A tyrosine, the only one in the chain, sits at the end of the last helix of a signal transduction protein from Halobacteriales and marks one edge of the binding site. The binder was a 93-residue miniprotein. All structures and binding effects described here were predicted by a model, and none is an experimental finding.

Target sequence (possibly one domain of the protein): MEIKNIPVARLMTQDLVTVSPETSLVEAGEVLLDRDIGSVVVVDSSGKLVGILTSTDFVNIVTNDLATADATVAEFMTESVVTVGAEATIRDAAATMIADDIEHLPVEKQDGSVAGMLSTTDLTAHLAYLES

Starting binder: DAAADRDLELLVRLVAEELRRFRRRARRFAARGADNRRIRRRFRRERRLIDRAKDNLRRLIAERDPDIRDELLDILRDADDDDDDDDRRRRRQ

Computed backbone of the complex, before any changes:
């Protein structure tokens, strides 16, 4: 069976890009474009995860004209962020992503800090290169 | 065994959703009429990854009992044949 107890830490992206709740939406959008990434983690001044904002959120905001020019990340971020622990397996992560219908899953260390991000694209890439 | 079948089903559903998302992005890009060689190269790479993941899953599926095999192959086939459900709301994460 190719599904093993592989920890999410082995497949996750560790190069996290974070913004603060006070970051403007324009600045957050520039970060997504400049770094060519699908989401940013929102952290408070102590480094605690407080939200997530995705490129899909920006498409919705722009296409529905939801934000003023001075809008902030805090106004539009998802605050009820689902996460997994770094010791969780990719089976646990996949089950969570399917059950909650989510594409991006932040990975937390035992101390509550953010260790990385796991996406459905990461898991798909893993499946594409399985050894038989 | 039932646990291994459940694990395989999770992976099949995950790749099926990735395929649906890819098809939506590709259609939205085509509808805009923009032709960008870097974006087309990215789409080709993503398509190859998804196709390779599907091929690997089909090999694993082929080893299962017929009832499970047919169920899992249908999930993959439906993702390929699905008319895009554009009114289906995306989750916020």

At the start, the binder's first two helices lay against the target's helices around A94 and T120 to Y129, while its C-terminal tail reached the target's V82 and H104. Every substitution below was in the binder, and each step was compared with the working design, the best one up to that point.

## Step 1: R21→L and R52→Q

R21, in helix 1, formed a salt bridge with target E103 and a hydrogen bond to T120. R52, in helix 2, lay against target A128 and Y129 and bonded to the A128 backbone. In this model, the pair appeared to leave the binder far worse at binding and was dropped. The variant could not be placed reliably, so the two effects could not be separated.

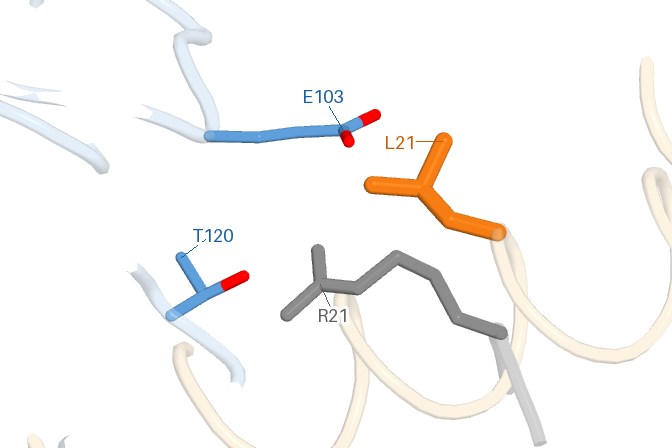
R21→L beside target E103 and T120, with the old side chain in gray, the new one in orange and target residues in blue. Only one of the repeated predictions is pictured each time, with dashes for its possible hydrogen bonds; the text goes by what most predictions agree on, which may be fewer bonds.

## Step 2: D1→S and L14→V

D1 had no lasting contact with the target, while L14, in helix 1, rested on target A94, T120 and L123. The predicted effect was an improvement, and both substitutions entered the working design. S1 stayed free, whereas V14 kept the leucine's partners and added target I98, which binder R13 now also reached. The smaller side chain may have let the helix settle closer, though it was not tested alone.

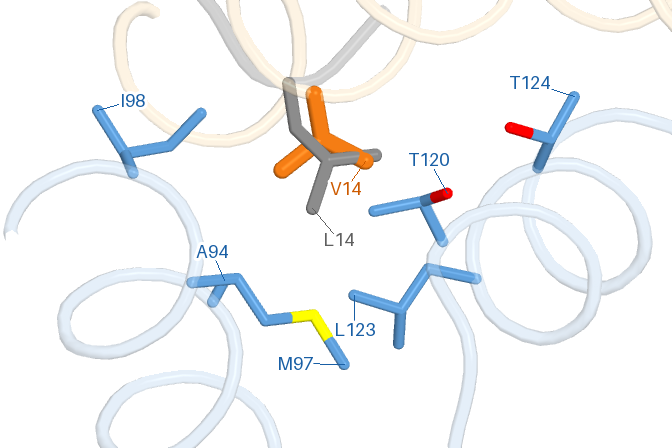
L14→V among target A94, M97, I98, T120, L123 and T124.

## Step 3: R91→Y

Binder R91, in the tail, now only grazed target T54, T56, D101, E103 and H104. The variant was predicted to bind about as tightly as the working design and was not adopted. Y91 just brushed target T56, suggesting that one loosely held side chain had replaced another.

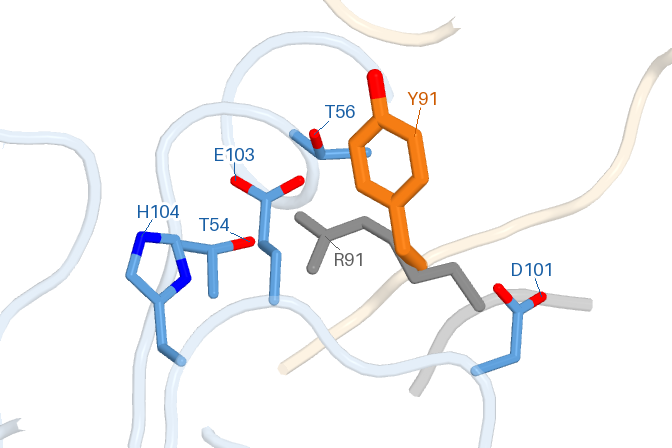
R91→Y near target T54, T56, D101, E103 and H104.

## Step 4: R42→I and R91→I

R42, in helix 2, formed a salt bridge with target D36, and binder R91 still made only glancing contacts. Predicted binding deteriorated sharply, and the pair was discarded. I42 hardly reached target D36, and I91 hardly reached D101. Since position 91 had tolerated tyrosine, the lost salt bridge was the likelier cause, with removal of positive charge near an acidic surface perhaps contributing at both positions.

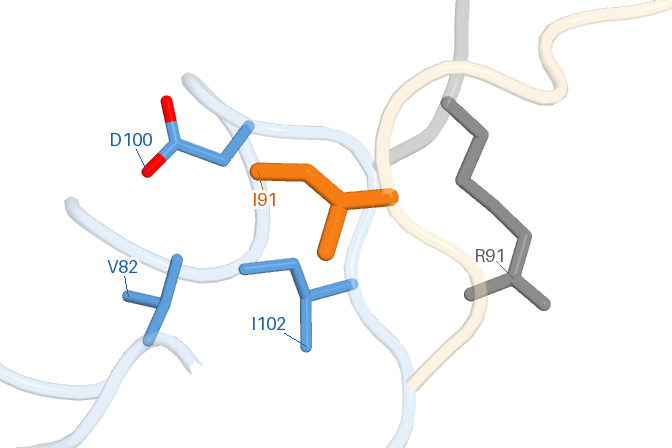
R91→I with target V82, D100 and I102, the old binder overlaid on the new pose.

## Step 5: L49→G and D87→F

L49, in helix 2, covered target A125, A128 and Y129, while D87, in the tail, skimmed target T56. The model rated this a much worse binder, and neither change was kept. No dependable pose emerged. Glycine removes a hydrophobic side chain and tends to destabilize helices, making it the natural suspect, but F87 may have shared the blame.

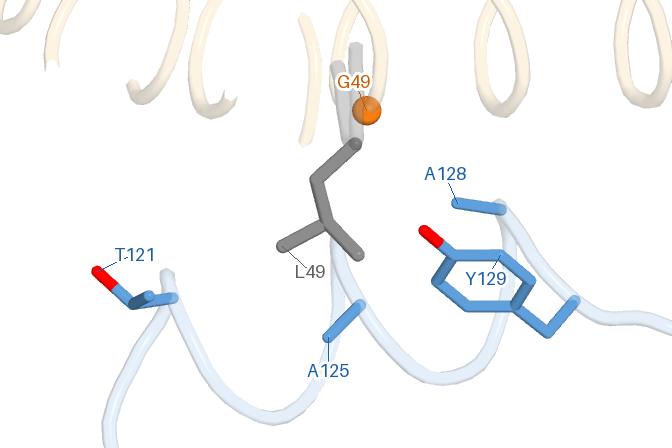
L49→G opposite target T121, A125, A128 and Y129.

## Step 6: E18→Y and N56→V

E18, in helix 1, hydrogen-bonded to target T120 and T121 and touched T124. N56, in helix 2, bonded to the target backbone at L127 and A128 and touched L130. Modeling suggested a large loss of affinity, so the working design stood. Y18 kept a bond to target T121 but lost T120, and V56 merely leaned on L127. Valine's side chain cannot hydrogen-bond to the exposed backbone at a helix end, so lost polar contacts at either position could explain the result.

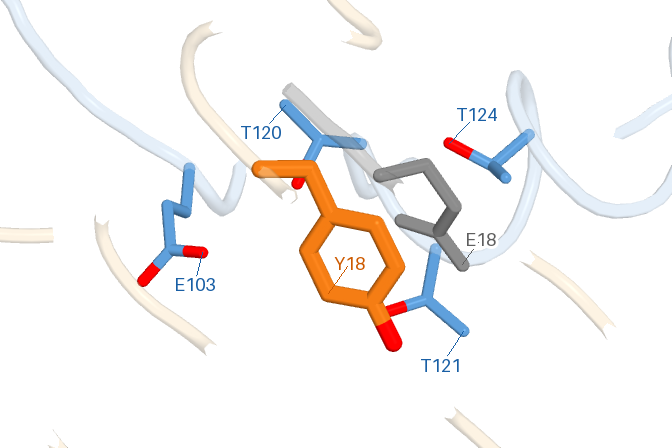
E18→Y beside target E103, T120, T121 and T124.

## Step 7: R6→Y and R21→G

Both residues were in helix 1, where R6 had no persistent partner and R21 still held target E103 and T120. In this model, the pair appeared to make the binder better at binding, and both were carried forward. Y6 lightly touched target R91 and A95, and G21 scarcely met E103. Binder R25 took over the salt bridge to E103 and reached target T56, while binder V15 met T124. Glycine may have made room for this rearrangement in a way that leucine in step 1 did not, but neither substitution was isolated.

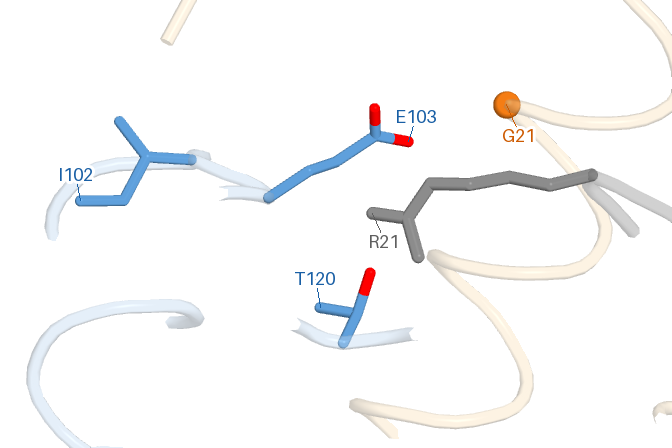
R21→G near target I102, E103 and T120.

## Step 8: A53→E

A53, in helix 2, nestled against target T124, L127 and A128. The predicted effect was a severe impairment, and alanine stayed. The model found no trustworthy pose for the variant. A longer, charged side chain probably could neither fit nor stay hydrated in this close, mostly nonpolar contact.

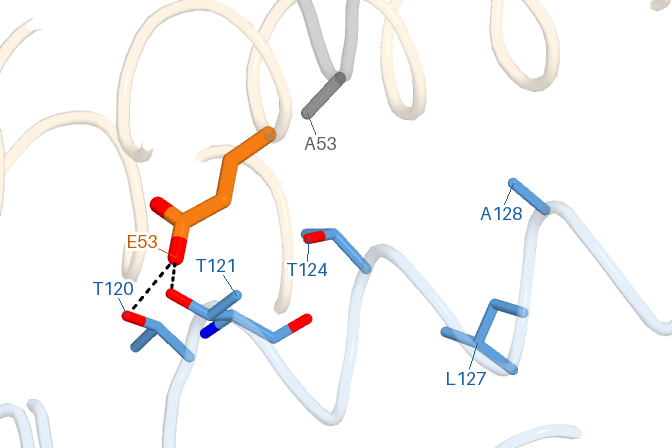
A53→E facing target T120, T121, T124, L127 and A128.

## Step 9: D7→A and V14→I

D7, in helix 1, touched target I3 and formed a salt bridge with target R91. V14 sat among target A94, I98, T120 and L123. The variant was predicted to bind far less tightly than the working design and was rejected. Its placement was uncertain. Leucine had been accommodated at 14 earlier, which pointed toward the missing salt bridge, although isoleucine's different branching could also have mattered.

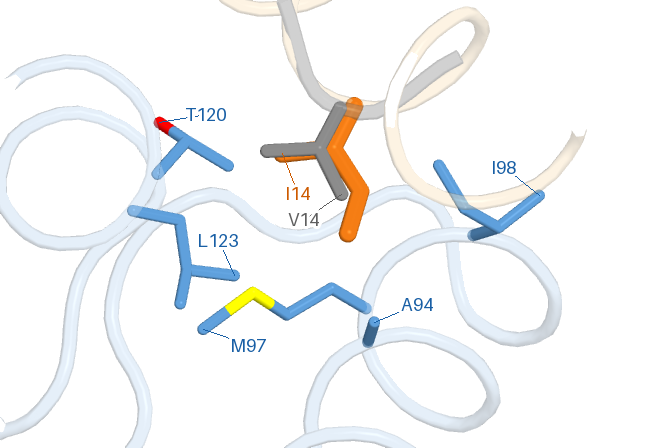
V14→I with target A94, M97, I98, T120 and L123, the variant overlaid on the earlier design's pose.

## Step 10: R52→Y

R52 lay along target A128 and Y129, with a hydrogen bond to the A128 backbone. Predicted binding remained comparable, and arginine was retained. Y52 covered the same residues without the bond, and binder R25 lost its salt bridge to target E103. Covering this edge of the site seemed to matter more than hydrogen-bonding to it.

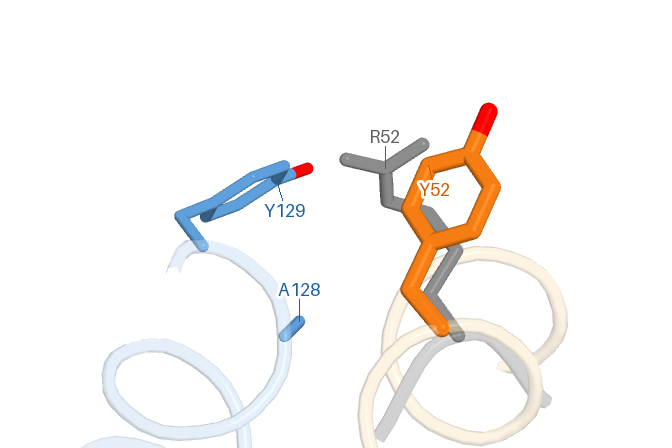
R52→Y against target A128 and Y129.

## Step 11: R38→Y and L49→F

R38, in helix 2, touched target L33, bonded to its backbone and formed a salt bridge with D34. L49 rested on target A125, A128 and Y129. The model judged this a worse binder, and it was set aside. Y38 found no regular partner, and F49 traded target A128 for T121 and T124. Binder R25 and R32 also lost contacts. Either the lost charge pair or a bulky ring shifting the helices could have been responsible.

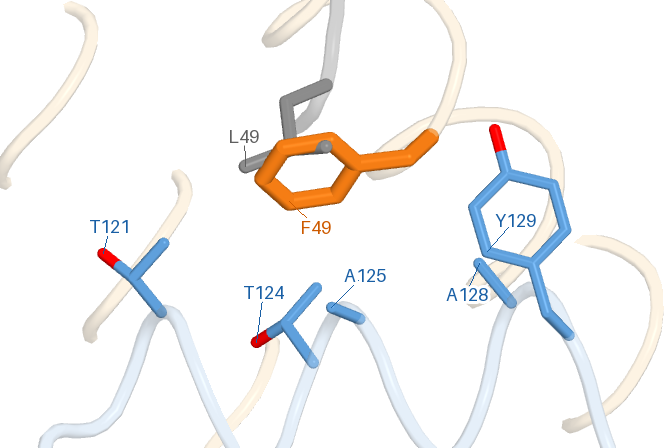
L49→F beside target T121, T124, A125, A128 and Y129.

## Step 12: E17→M

E17, in helix 1, sat close to the like charge of target D101. Modeling suggested that the binder gained affinity, and M17 joined the working design. Methionine lay across target I98, D101, E103 and T120, and binder L10 also reached I98. This lone substitution probably both relieved repulsion and supplied a flexible nonpolar side chain beside the hydrophobic patch.

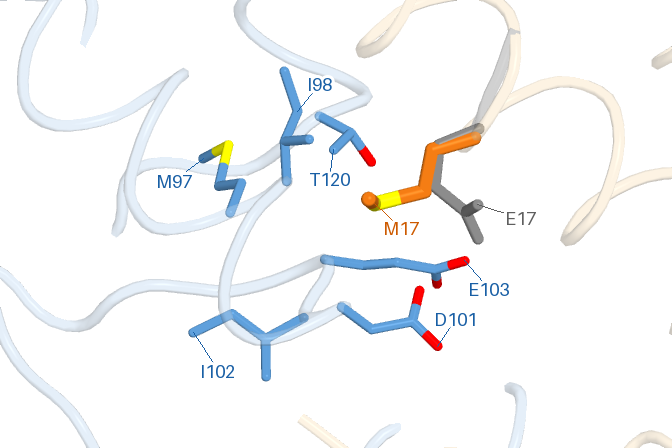
E17→M among target M97, I98, D101, I102, E103 and T120.

## Step 13: E18→V and Q93→Y

E18 was bonded to target T120 and T121. Q93, the last residue, touched target I52, V81, V82 and I102 and hydrogen-bonded to the backbone of V82, E103 and H104. In this model, the pair appeared to leave the binder worse at binding and was not kept. Y93 preserved much of the tail's network, but V18 only touched target T120, and neighboring binder M17 lost D101 and T120. The missing threonine hydrogen bonds were the more plausible cause.

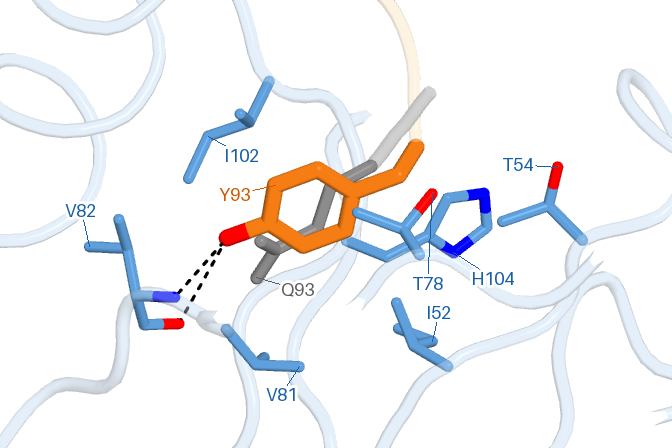
Q93→Y with target I52, T54, T78, V81, V82, I102 and H104.

## Step 14: D7→P and R91→Y

D7 touched target I3 and paired with target R91, while the binder's own R91 now rested on target I102. The predicted effect was an impairment, and the working design was unchanged. P7 touched target N5, I90 and R91 without a salt bridge, binder L10 lost target I3 and I98, and Y91 moved to target T56 and N60. Y91 had been neutral in an earlier background, so proline, uncharged and liable to distort a helix, was the likelier source.

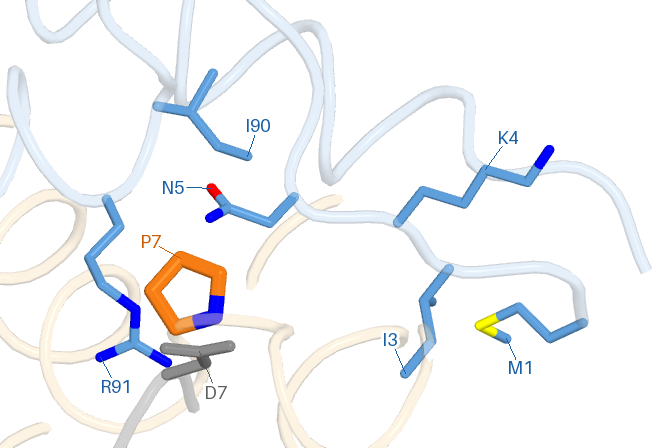
D7→P near target M1, I3, K4, N5, I90 and R91.

## Step 15: I50→H

I50, in helix 2, had only fleeting contact with target T124. The variant was predicted to bind about as tightly as the working design and was not taken up. H50 was just as peripheral, which probably explained why the change of chemistry mattered little.

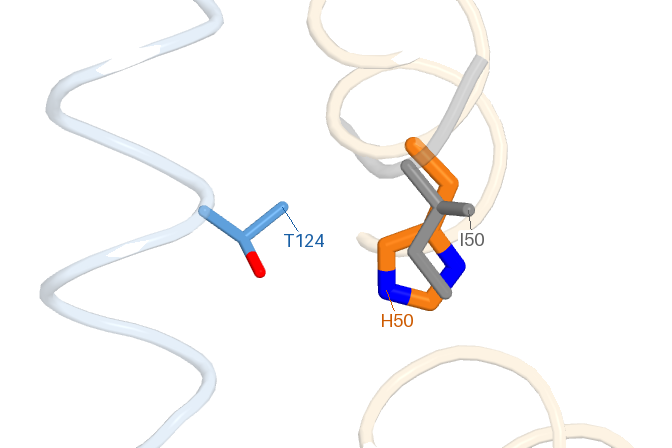
I50→H near target T124.

## Step 16: D7→R and R42→E

D7 held its salt bridge to target R91, and R42 now bonded to the target backbone at L32 and I37. Predicted binding deteriorated, and both charge reversals were dropped. The binder adopted a different pose, with R7 against target V26, T68 and A69 and bonded to the A67 backbone, and E42 without a stable partner. In the old pose, R7 would have faced target R91 and E42 would have neared D36, so repulsion may have driven the move.

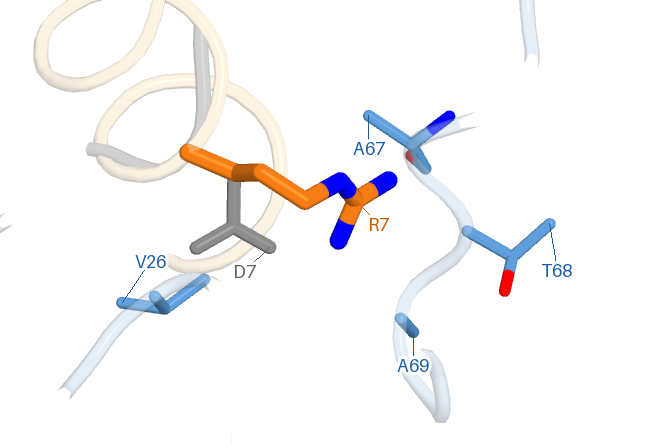
R7 of the D7→R variant with target V26, A67, T68 and A69, the old binder overlaid on the new pose.

## Step 17: R42→K

R42 donated hydrogen bonds to the backbone of target L32 and I37. The model rated the change as probably neutral, and arginine stayed. K42 formed a salt bridge with target D36 instead. Together with the isoleucine and glutamate variants, this suggested that positive charge mattered more here than the exact partner.

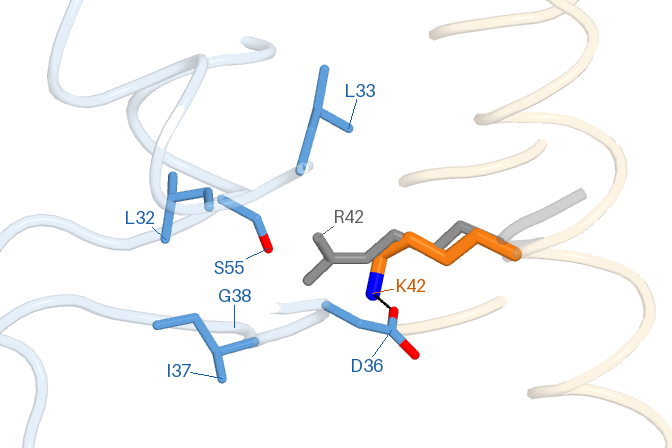
R42→K beside target L32, L33, D36, I37, G38 and S55.

## Step 18: E18→S and A53→H

E18 spanned target T120, T121 and T124, and A53 fitted against target T124, L127 and A128. Modeling suggested that the binder lost much of its affinity, and the pair was rejected. S18 bonded only to target T120, while H53 touched T124 and A125 but left L127 and A128. Serine was probably too short and histidine too bulky, though their shares were unresolved.

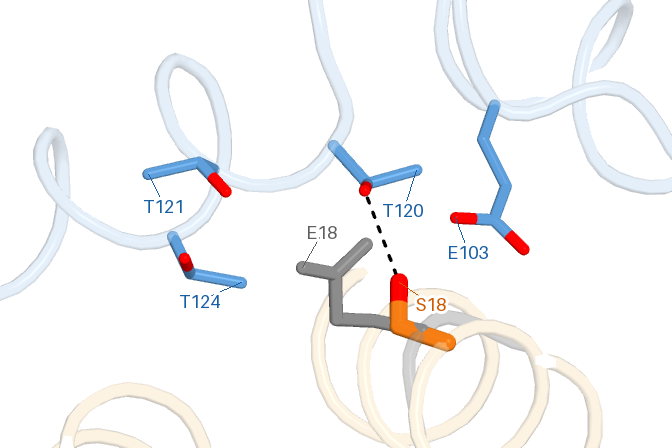
E18→S beside target E103, T120, T121 and T124.

## The final design

The best design was the one from step 12, carrying D1→S, R6→Y, L14→V, E17→M and R21→G. It was predicted to bind far better than the starting binder, with a confidently modelled interface.

Final binder: SAAADYDLELLVRVVAMELRGFRRRARRFAARGADNRRIRRRFRRERRLIDRAKDNLRRLIAERDPDIRDELLDILRDADDDDDDDDRRRRRQ

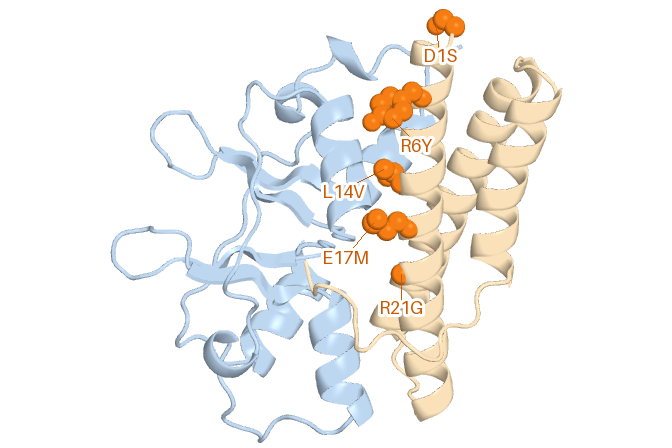
The whole final complex, with the target in pale blue, the binder in pale orange and side chains that differ from the start as orange spheres.

## What the target wants

The predictions favored a nonpolar face on binder helix 1, made of L10, L11, V14 and M17, over the target's I3, A94, A95, I98, L123 and L127. On helix 2, they favored leucine at 49 and a small side chain at 53 against the target's last helix. Methionine over glutamate at 17 and alanine over glutamate at 53 were the clearest preferences, since each was tested alone.

Around this core, the favored design had binder D7 opposite target R91, E18 bonded to target T120 and T121, and N56 capping the target's last helix. Arginines at 25, 38, 42 and 45 lay by the target's acidic E103, D34 and D36, with lysine an acceptable alternative at 42. Binder Q93 tied the tail to the target around V82 and H104. Most of these roles were inferred from contacts or paired substitutions. Binder positions 50, 52 and 91 each tolerated an aromatic replacement without predicted gain.

The predictions argued against acidic side chains near target D101 or D36, bulk or charge at binder position 53, glycine or phenylalanine at 49, and giving up the carboxylates at 7 and 18.